Scientist: The target is small ribosomal subunit protein bS6 from a Candidatus Saccharibacteria bacterium: MRNYEIAVVLHPDLEIDLAATLEKIENIITKNGGKINKKDNWGKRKLAYKINKQDWGIYVFYEVSIDGVKVNKINQTLRITEEVMRYLIVSLENIRYINKPQKKSTTKPKASKEVKETKEGDKE

The starting nanobody, numbered sequentially along its chain: QVQLQESGGGLVQPGGSLRLSCAASGDISNIYLVGWYRQAPGHQRELVAVKTVASTAYYTESVKGRFTISRDNARKMVYLQMNSLKPEDTAVYYCNALDIALAFSGDDDYDYWGQGTQVTVSS

Folding the sequences together gives this model.
Amino acid sequence: MRNYEIAVVLHPDLEIDLAATLEKIENIITKNGGKINKKDNWGKRKLAYKINKQDWGIYVFYEVSIDGVKVNKINQTLRITEEVMRYLIVSLENIRYINKPQKKSTTKPKASKEVKETKEGDKE
Amino acid sequence: QVQLQESGGGLVQPGGSLRLSCAASGDISNIYLVGWYRQAPGHQRELVAVKTVASTAYYTESVKGRFTISRDNARKMVYLQMNSLKPEDTAVYYCNALDIALAFSGDDDYDYWGQGTQVTVSS
Repeated sequence: MRNYEIAVVLHPDLEIDLAATLEKIENIITKNGGKINKKDNWGKRKLAYKINKQDWGIYVFYEVSIDGVKVNKINQTLRITEEVMRYLIVSLENIRYINKPQKKSTTKPKASKEVKETKEGDKE
Repeated sequence: QVQLQESGGGLVQPGGSLRLSCAASGDISNIYLVGWYRQAPGHQRELVAVKTVASTAYYTESVKGRFTISRDNARKMVYLQMNSLKPEDTAVYYCNALDIALAFSGDDDYDYWGQGTQVTVSS
């Protein structure tokens, strides 16, 4: 059993029925033998850049204990979970990413987020 | 987006104390993990302490009971209180902060590191 932090970014429309979505995510963890030690709901937050065409996401963090051989199954399941726009699984014993993206993004967030958000001439 | 700067290192006698500070600049609202690492000459960088978003602290075994990590978001500061220092604690100490945006892009610009501060414990 090792300690991990699982961060999820959920679609903002799920705010209306968030409990059902969180239950689904928590079941993914517990069905693979994970124990949820702590849960922290940051709520809906403005994203630094668009994800799945959204400017907002709901951030929820879980501190969990999971058998190291089972964490890859949770990773695989979260990857195909429609409600989860993005997620990150980090080992806390030795800060290591379980699911760090492997492809280099061609839409790098180098530009200041204020350039996009605060201009009154917001045109697409 | 976030820049980290360590301070508070120096030369200290065995059994002494130091408090390391890490000042963050920029937007820290998405920083969810903070930590301290150290690297002695000829050794790999090792975790010293990490603090989760839920304020749980994890320490490497050799510093438990002697070191305390803390975070002050209002002042944009991370601290490492080091007590009962030993010669084997001699190293360069690095502050680290992880932005949740790392999960979105894989861009190392969201895994932030300071330049380090030297701690020397001489017998």

Colleague: All structures and binding changes here are computed predictions, not laboratory measurements.

Scientist: In the binder's CDR2, Tyr58 rests against target Asn3 and Leu92 and hydrogen-bonds to Glu63. What does Y58F do?

Colleague: The predicted effect is neutral, so the parent sequence stays. Phe58 still meets Asn3 and Leu92, but cannot bond to Glu63, and the binder shifts. The hydroxyl seems dispensable here.

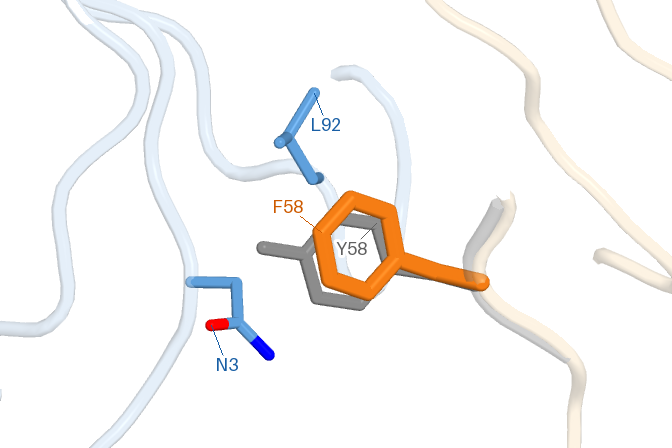
Y58F near target Asn3 and Leu92, with the old binder overlaid on the new pose, the old side chain gray, the new one orange and target residues blue. The close-ups each come from a single predicted structure, whose polar contacts are dashed; the text goes by what most predictions agree on, which may be fewer bonds.

Scientist: What about V53S, T56S and D107S? In CDR2, Val53 contacts target Asp40, Trp42 and Phe61, and Thr56 hydrogen-bonds to Lys38 and Glu63. CDR3's Asp107 grazes target Pro109.

Colleague: They give a predicted gain and become the parent sequence. Ser53 hydrogen-bonds to target Glu5 and Asp40 while still touching Trp42. Ser56 keeps both bonds, Ser107 stays peripheral, and binder Ala54 gains a backbone bond to target Lys38. A hydroxyl plausibly suits those acids better than valine does, though the mutations aren't separated.

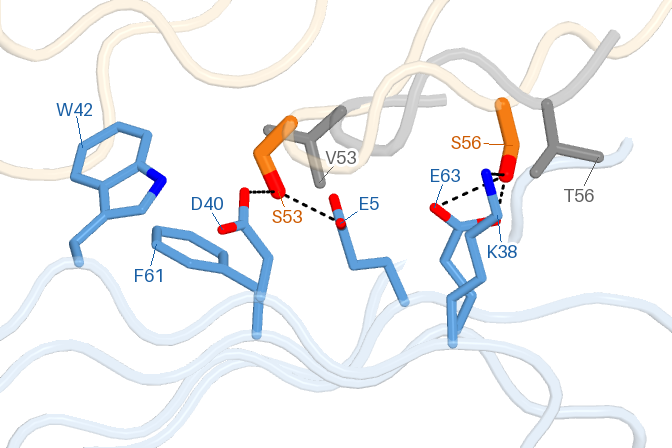
V53S and T56S with target Glu5, Lys38, Asp40, Trp42, Phe61 and Glu63.

Scientist: And A54V with S107D? Ala54 lies against target Lys38 and Asp40, and Ser107 brushes Lys100.

Colleague: That pair is computed to be unfavorable and is dropped. Val54 also reaches target Glu63, but binder Thr52 loses its bond to that residue, and Ser53 its bond to Asp40. Asp107 only skims target Tyr49. Valine's branching close to the backbone may disturb CDR2, but either mutation could be responsible.

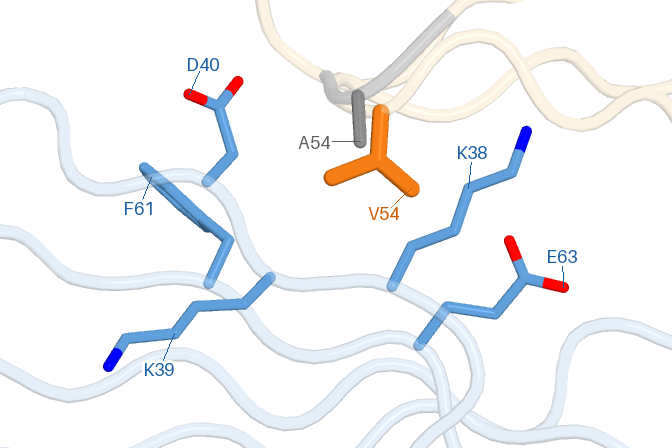
A54V among target Lys38, Lys39, Asp40, Phe61 and Glu63.

Scientist: Take Y58R, A103L and Y110S. Tyr58 has its original contacts, while in CDR3 Ala103 grazes target Leu88 and Tyr110 leans on Tyr97.

Colleague: The predicted loss is large, so none is kept. Arg58 forms a salt bridge with target Glu63, and Leu103 meets Leu88 and Pro101. However, Ser110 has no stable contact, and binder Thr52 comes away from target Glu63 and Leu92. Giving up two aromatic rings may cost more than the salt bridge returns.

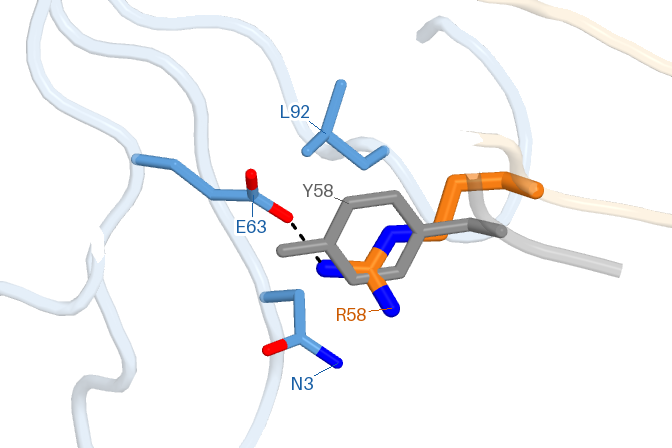
Y58R beside target Asn3, Glu63 and Leu92.

Scientist: Suppose Tyr58, still on target Asn3, Glu63 and Leu92, changes by Y58L, alongside I100T and A101I. CDR3's Ile100 sits on target Tyr59 and Phe61, and Ala101 lightly touches Ala48 and Tyr59.

Colleague: The predicted effect is strongly negative, and the parent sequence stands. The binder cannot be placed reliably, so there are no new contacts to interpret. Losing the ring at 58 or putting polar threonine against target aromatics could matter, but that is conjecture.

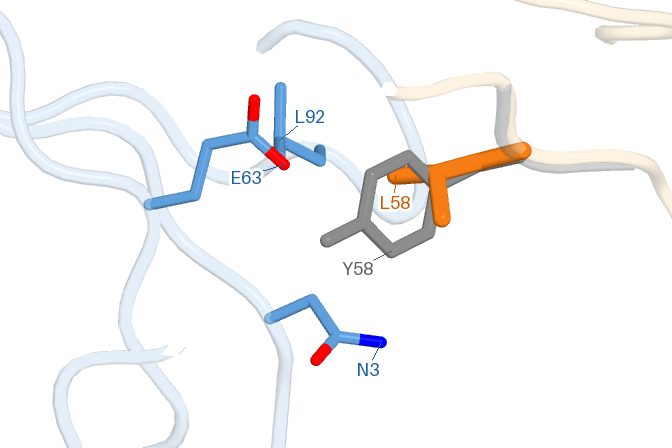
Y58L overlaid on the earlier pose, near target Asn3, Glu63 and Leu92.

Scientist: How about Y32F and I100L? CDR1's Tyr32 contacts target Glu5, Trp42 and Phe61, and Ile100 contacts Tyr59 and Phe61.

Colleague: Predicted binding is essentially unchanged, and neither is adopted. Phe32 adds target Leu88 and Val90, Leu100 keeps the same partners, and binder Ser53 loses its Asp40 bond. This patch appears to accept similar hydrophobic shapes.

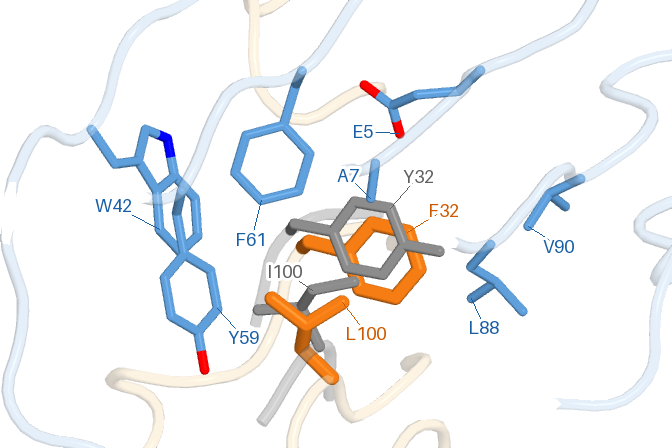
Y32F and I100L with target Glu5, Trp42, Tyr59, Phe61, Leu88 and Val90.

Scientist: Ser53 bonds to target Glu5 and Asp40 and touches Trp42. What happens with S53W alone?

Colleague: It brings a predicted loss and is discarded. Trp53 touches Trp42 but makes neither hydrogen bond, and binder Ala54 no longer rests on target Lys38 and Asp40. This supports a small polar residue beside those acids.

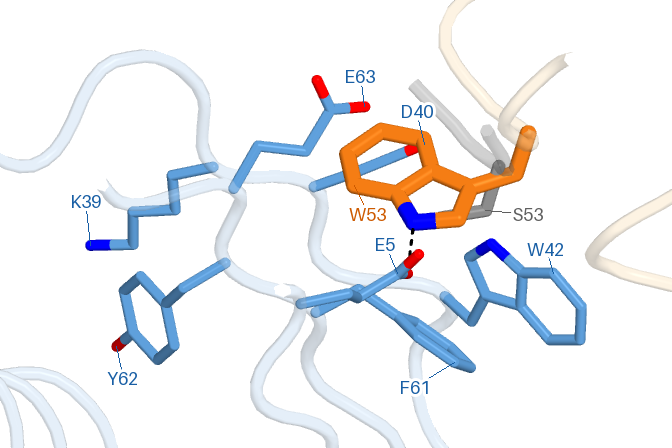
S53W with target Glu5, Asp40, Trp42, Phe61 and Glu63.

Scientist: And I31V? That CDR1 isoleucine only skims target Trp42.

Colleague: The predicted effect is negative, so Ile31 stays. Valine skims Trp42 too. The pose moves, with binder Asn30 gaining a bond to target Arg45 and Ala54 leaving Asp40. These contacts don't clearly explain the result.

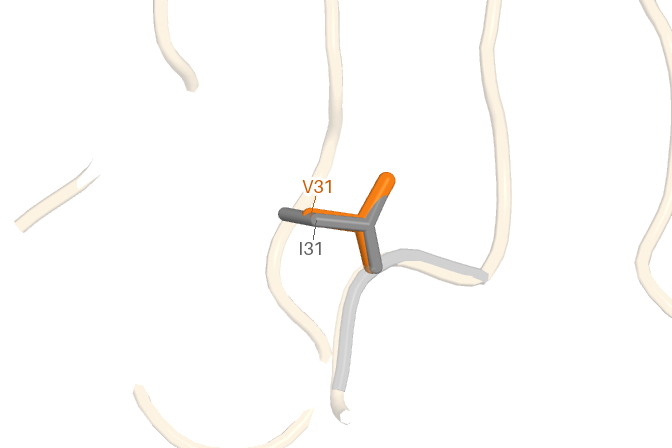
I31V with the old binder overlaid on the new pose and no target residue close enough to draw.

Scientist: Also in CDR1, consider N30D and L33P. Asn30 has marginal contact with target Trp42 and Arg45, and Leu33 with Glu5, Val90 and Leu92.

Colleague: Together they are computed to be unfavorable and aren't retained. Asp30 forms a salt bridge with Arg45, and Pro33 grazes Glu5 and Ile95. But binder Ser29 loses its backbone bond to Arg45, and Tyr32 leaves target Glu5 and Phe61. Proline's constrained backbone may reshape the loop.

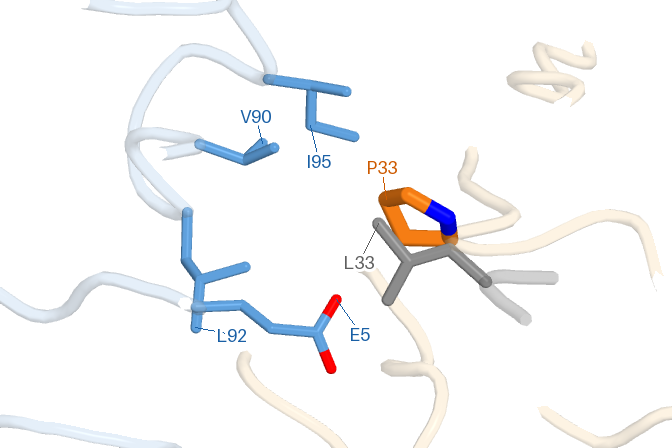
L33P near target Glu5, Val90, Leu92 and Ile95.

Scientist: What of T52S, A54L, A101V and F104L? Thr52 bonds to target Glu63 and touches Leu92, Ala54 lies on Lys38 and Asp40, and Ala101 brushes Ala48 and Tyr59. CDR3's Phe104 covers target Ala7 through Val9, Tyr59, and Arg86 through Leu88.

Colleague: The predicted effect is positive, making this the parent sequence. Ser52 bonds to target Glu5, as binder Tyr32 now does, though Ser53 loses its Asp40 bond. Leu54 keeps the Lys38 backbone bond and extends to target Glu5, Phe61, Tyr62 and Glu63. Val101 settles on Leu47 and Tyr59, while Leu104 retains only Val9 and Arg86. Leucine at 54 branches farther out than valine and may fit these strands better, but the credit belongs to the group.

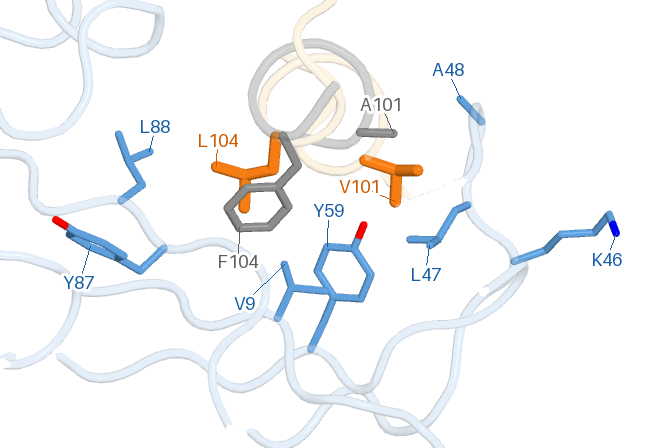
F104L and A101V with target Val9, Leu47, Ala48, Tyr59 and Leu88.

Scientist: In CDR3, Leu102 grazes target Ala48, and Ser105 rests on Tyr49. How do L102D and S105I fare?

Colleague: There is a large predicted loss, and both are left behind. Ile105 still meets Tyr49, but Asp102 finds no lasting partner. The binder shifts, losing the bonds from its Ser29 to target Arg45 and its Ser52 to Glu5. The negative charge or the added bulk may displace CDR3, with effects reaching the other loops.

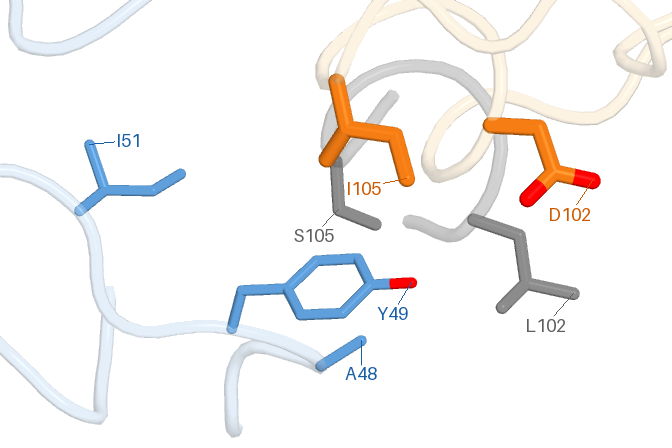
S105I and L102D near target Ala48, Tyr49 and Ile51.

Scientist: What if Leu102, at the edge of target Ala48, takes L102R, together with A57T? CDR2's Ala57 just brushes target Leu92.

Colleague: This design is computed to be favorable and becomes the parent sequence. Both new side chains remain marginal, but binder Ser105 now touches target Ala48 and bonds to its backbone, and Ser107 rests on Tyr49. The benefit may be indirect, through a better seated CDR3.

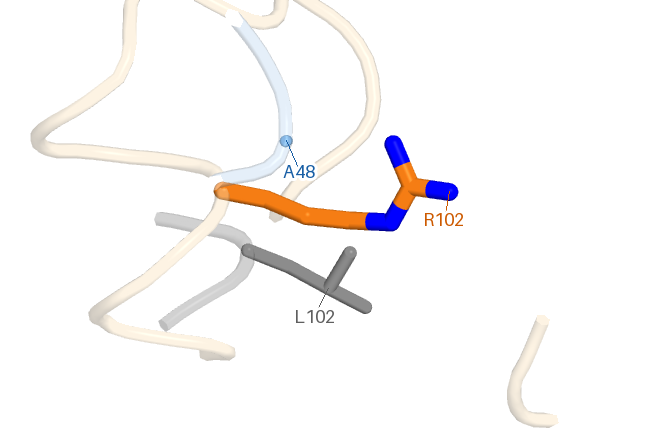
L102R beside target Ala48.

Scientist: Now S29V, Y58F, S105A and D108Y. Ser29's backbone bonds to target Arg45, and Tyr58 lies on Leu92 and Glu93. Ser105 holds target Ala48 and Tyr49, and binder Asp108 forms a salt bridge with target Lys108.

Colleague: The set gives a predicted loss and isn't carried forward. Phe58 keeps its contacts, but Val29 loses the Arg45 bond, Ala105 retains only Tyr49, and Tyr108 trades the salt bridge for contact with target Lys103. Since Y58F alone was neutral earlier, the lost polar links are the likelier cause.

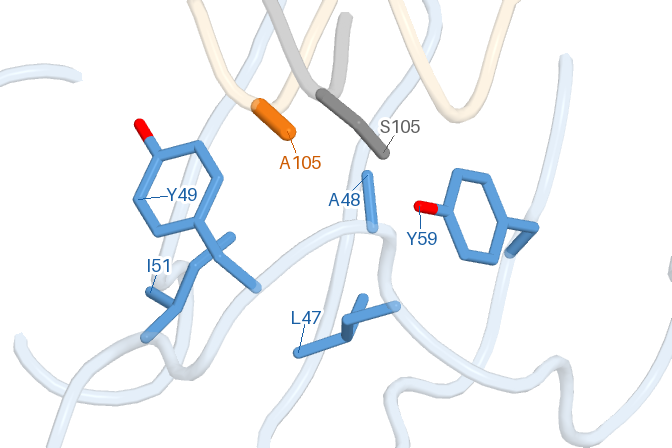
S105A near target Leu47, Ala48, Tyr49, Ile51 and Tyr59.

Scientist: And S29G, V50T and Y110W? Ser29 has that Arg45 bond, CDR2's Val50 contacts target Leu92 and Ile95, and Tyr110 now has no consistent partner.

Colleague: The predicted effect is negative, leaving the parent sequence unchanged. Gly29 preserves the backbone bond, and Trp110 reaches target Ile98 and Asn99. But Thr50 loses its contacts, and binder Ser105 releases target Ala48. Threonine's hydroxyl probably suits the nonpolar Leu92 and Ile95 poorly, though that mutation isn't isolated.

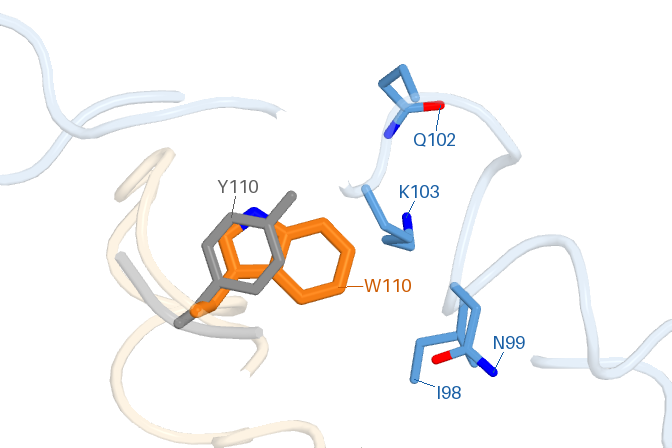
Y110W near target Ile98, Asn99, Gln102 and Lys103, with the old binder overlaid on the new pose.

Scientist: Ala103 currently makes no persistent target contact. What does A103L do by itself?

Colleague: It yields a predicted gain and is kept. Leu103 only grazes target Leu88 and Lys113, while binder Ser56 gains target Leu92 and some other contacts loosen, so the reason is unclear. The earlier loss involving A103L may have come from its companion mutations or the different parent sequence.

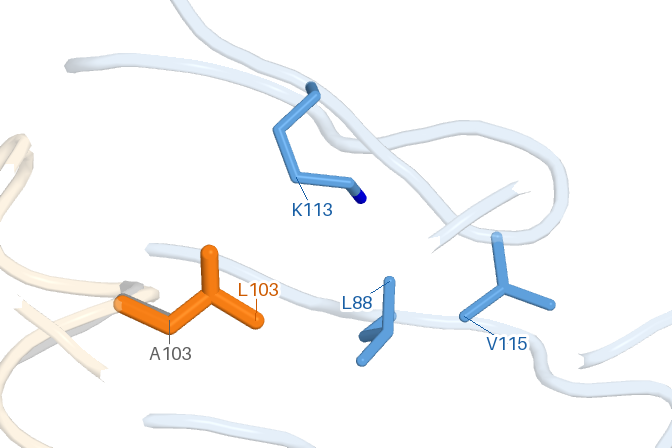
A103L near target Leu88, Lys113 and Val115.

Scientist: Which design is best overall?

Colleague: That one, with a large predicted gain over the start and a confidently modelled interface. It carries T52S, V53S, A54L, T56S, A57T, A101V, L102R, A103L, F104L and D107S: QVQLQESGGGLVQPGGSLRLSCAASGDISNIYLVGWYRQAPGHQRELVAVKSSLSSTYYTESVKGRFTISRDNARKMVYLQMNSLKPEDTAVYYCNALDIVRLLSGSDDYDYWGQGTQVTVSS

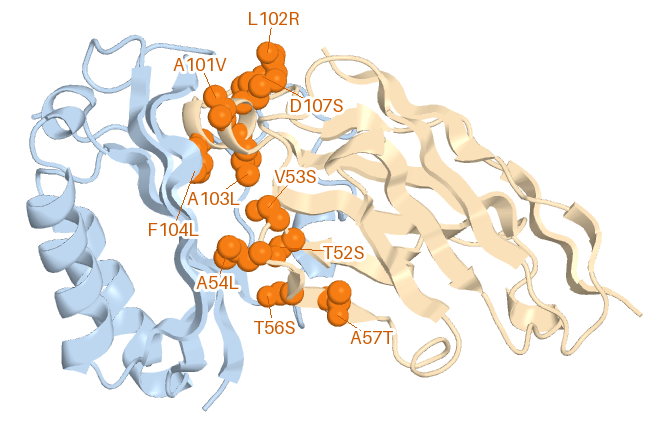
The final complex, with the target pale blue, the binder pale orange and side chains that differ from the start as orange spheres.

Scientist: So what does this target want from a binder?

Colleague: The predictions favor hydroxyl groups around target Glu5 and Glu63, supplied by binder Tyr32, Ser52 and Ser56, with a small serine at 53. They favor hydrophobic side chains at binder 54, 100, 101 and 104, covering target Phe61, Trp42, Tyr59, Leu47, Val9 and Leu88, plus valine at 50 against Ile95 and leucine at 103. At the edges, binder Ser29 and Asn30 hold target Arg45, and Ser105 holds the Ala48 backbone. An aromatic ring at 58 appears to matter more than its hydroxyl.

They disfavor tryptophan at binder 53 and shortening Ile31. Less certainly, since these came in groups, they disfavor proline at 33, threonine at 50 or 100, aspartate at 102 and replacing Ser105. Neither design that adds a salt bridge at 30 or 58 improves predicted binding, and both lose existing contacts.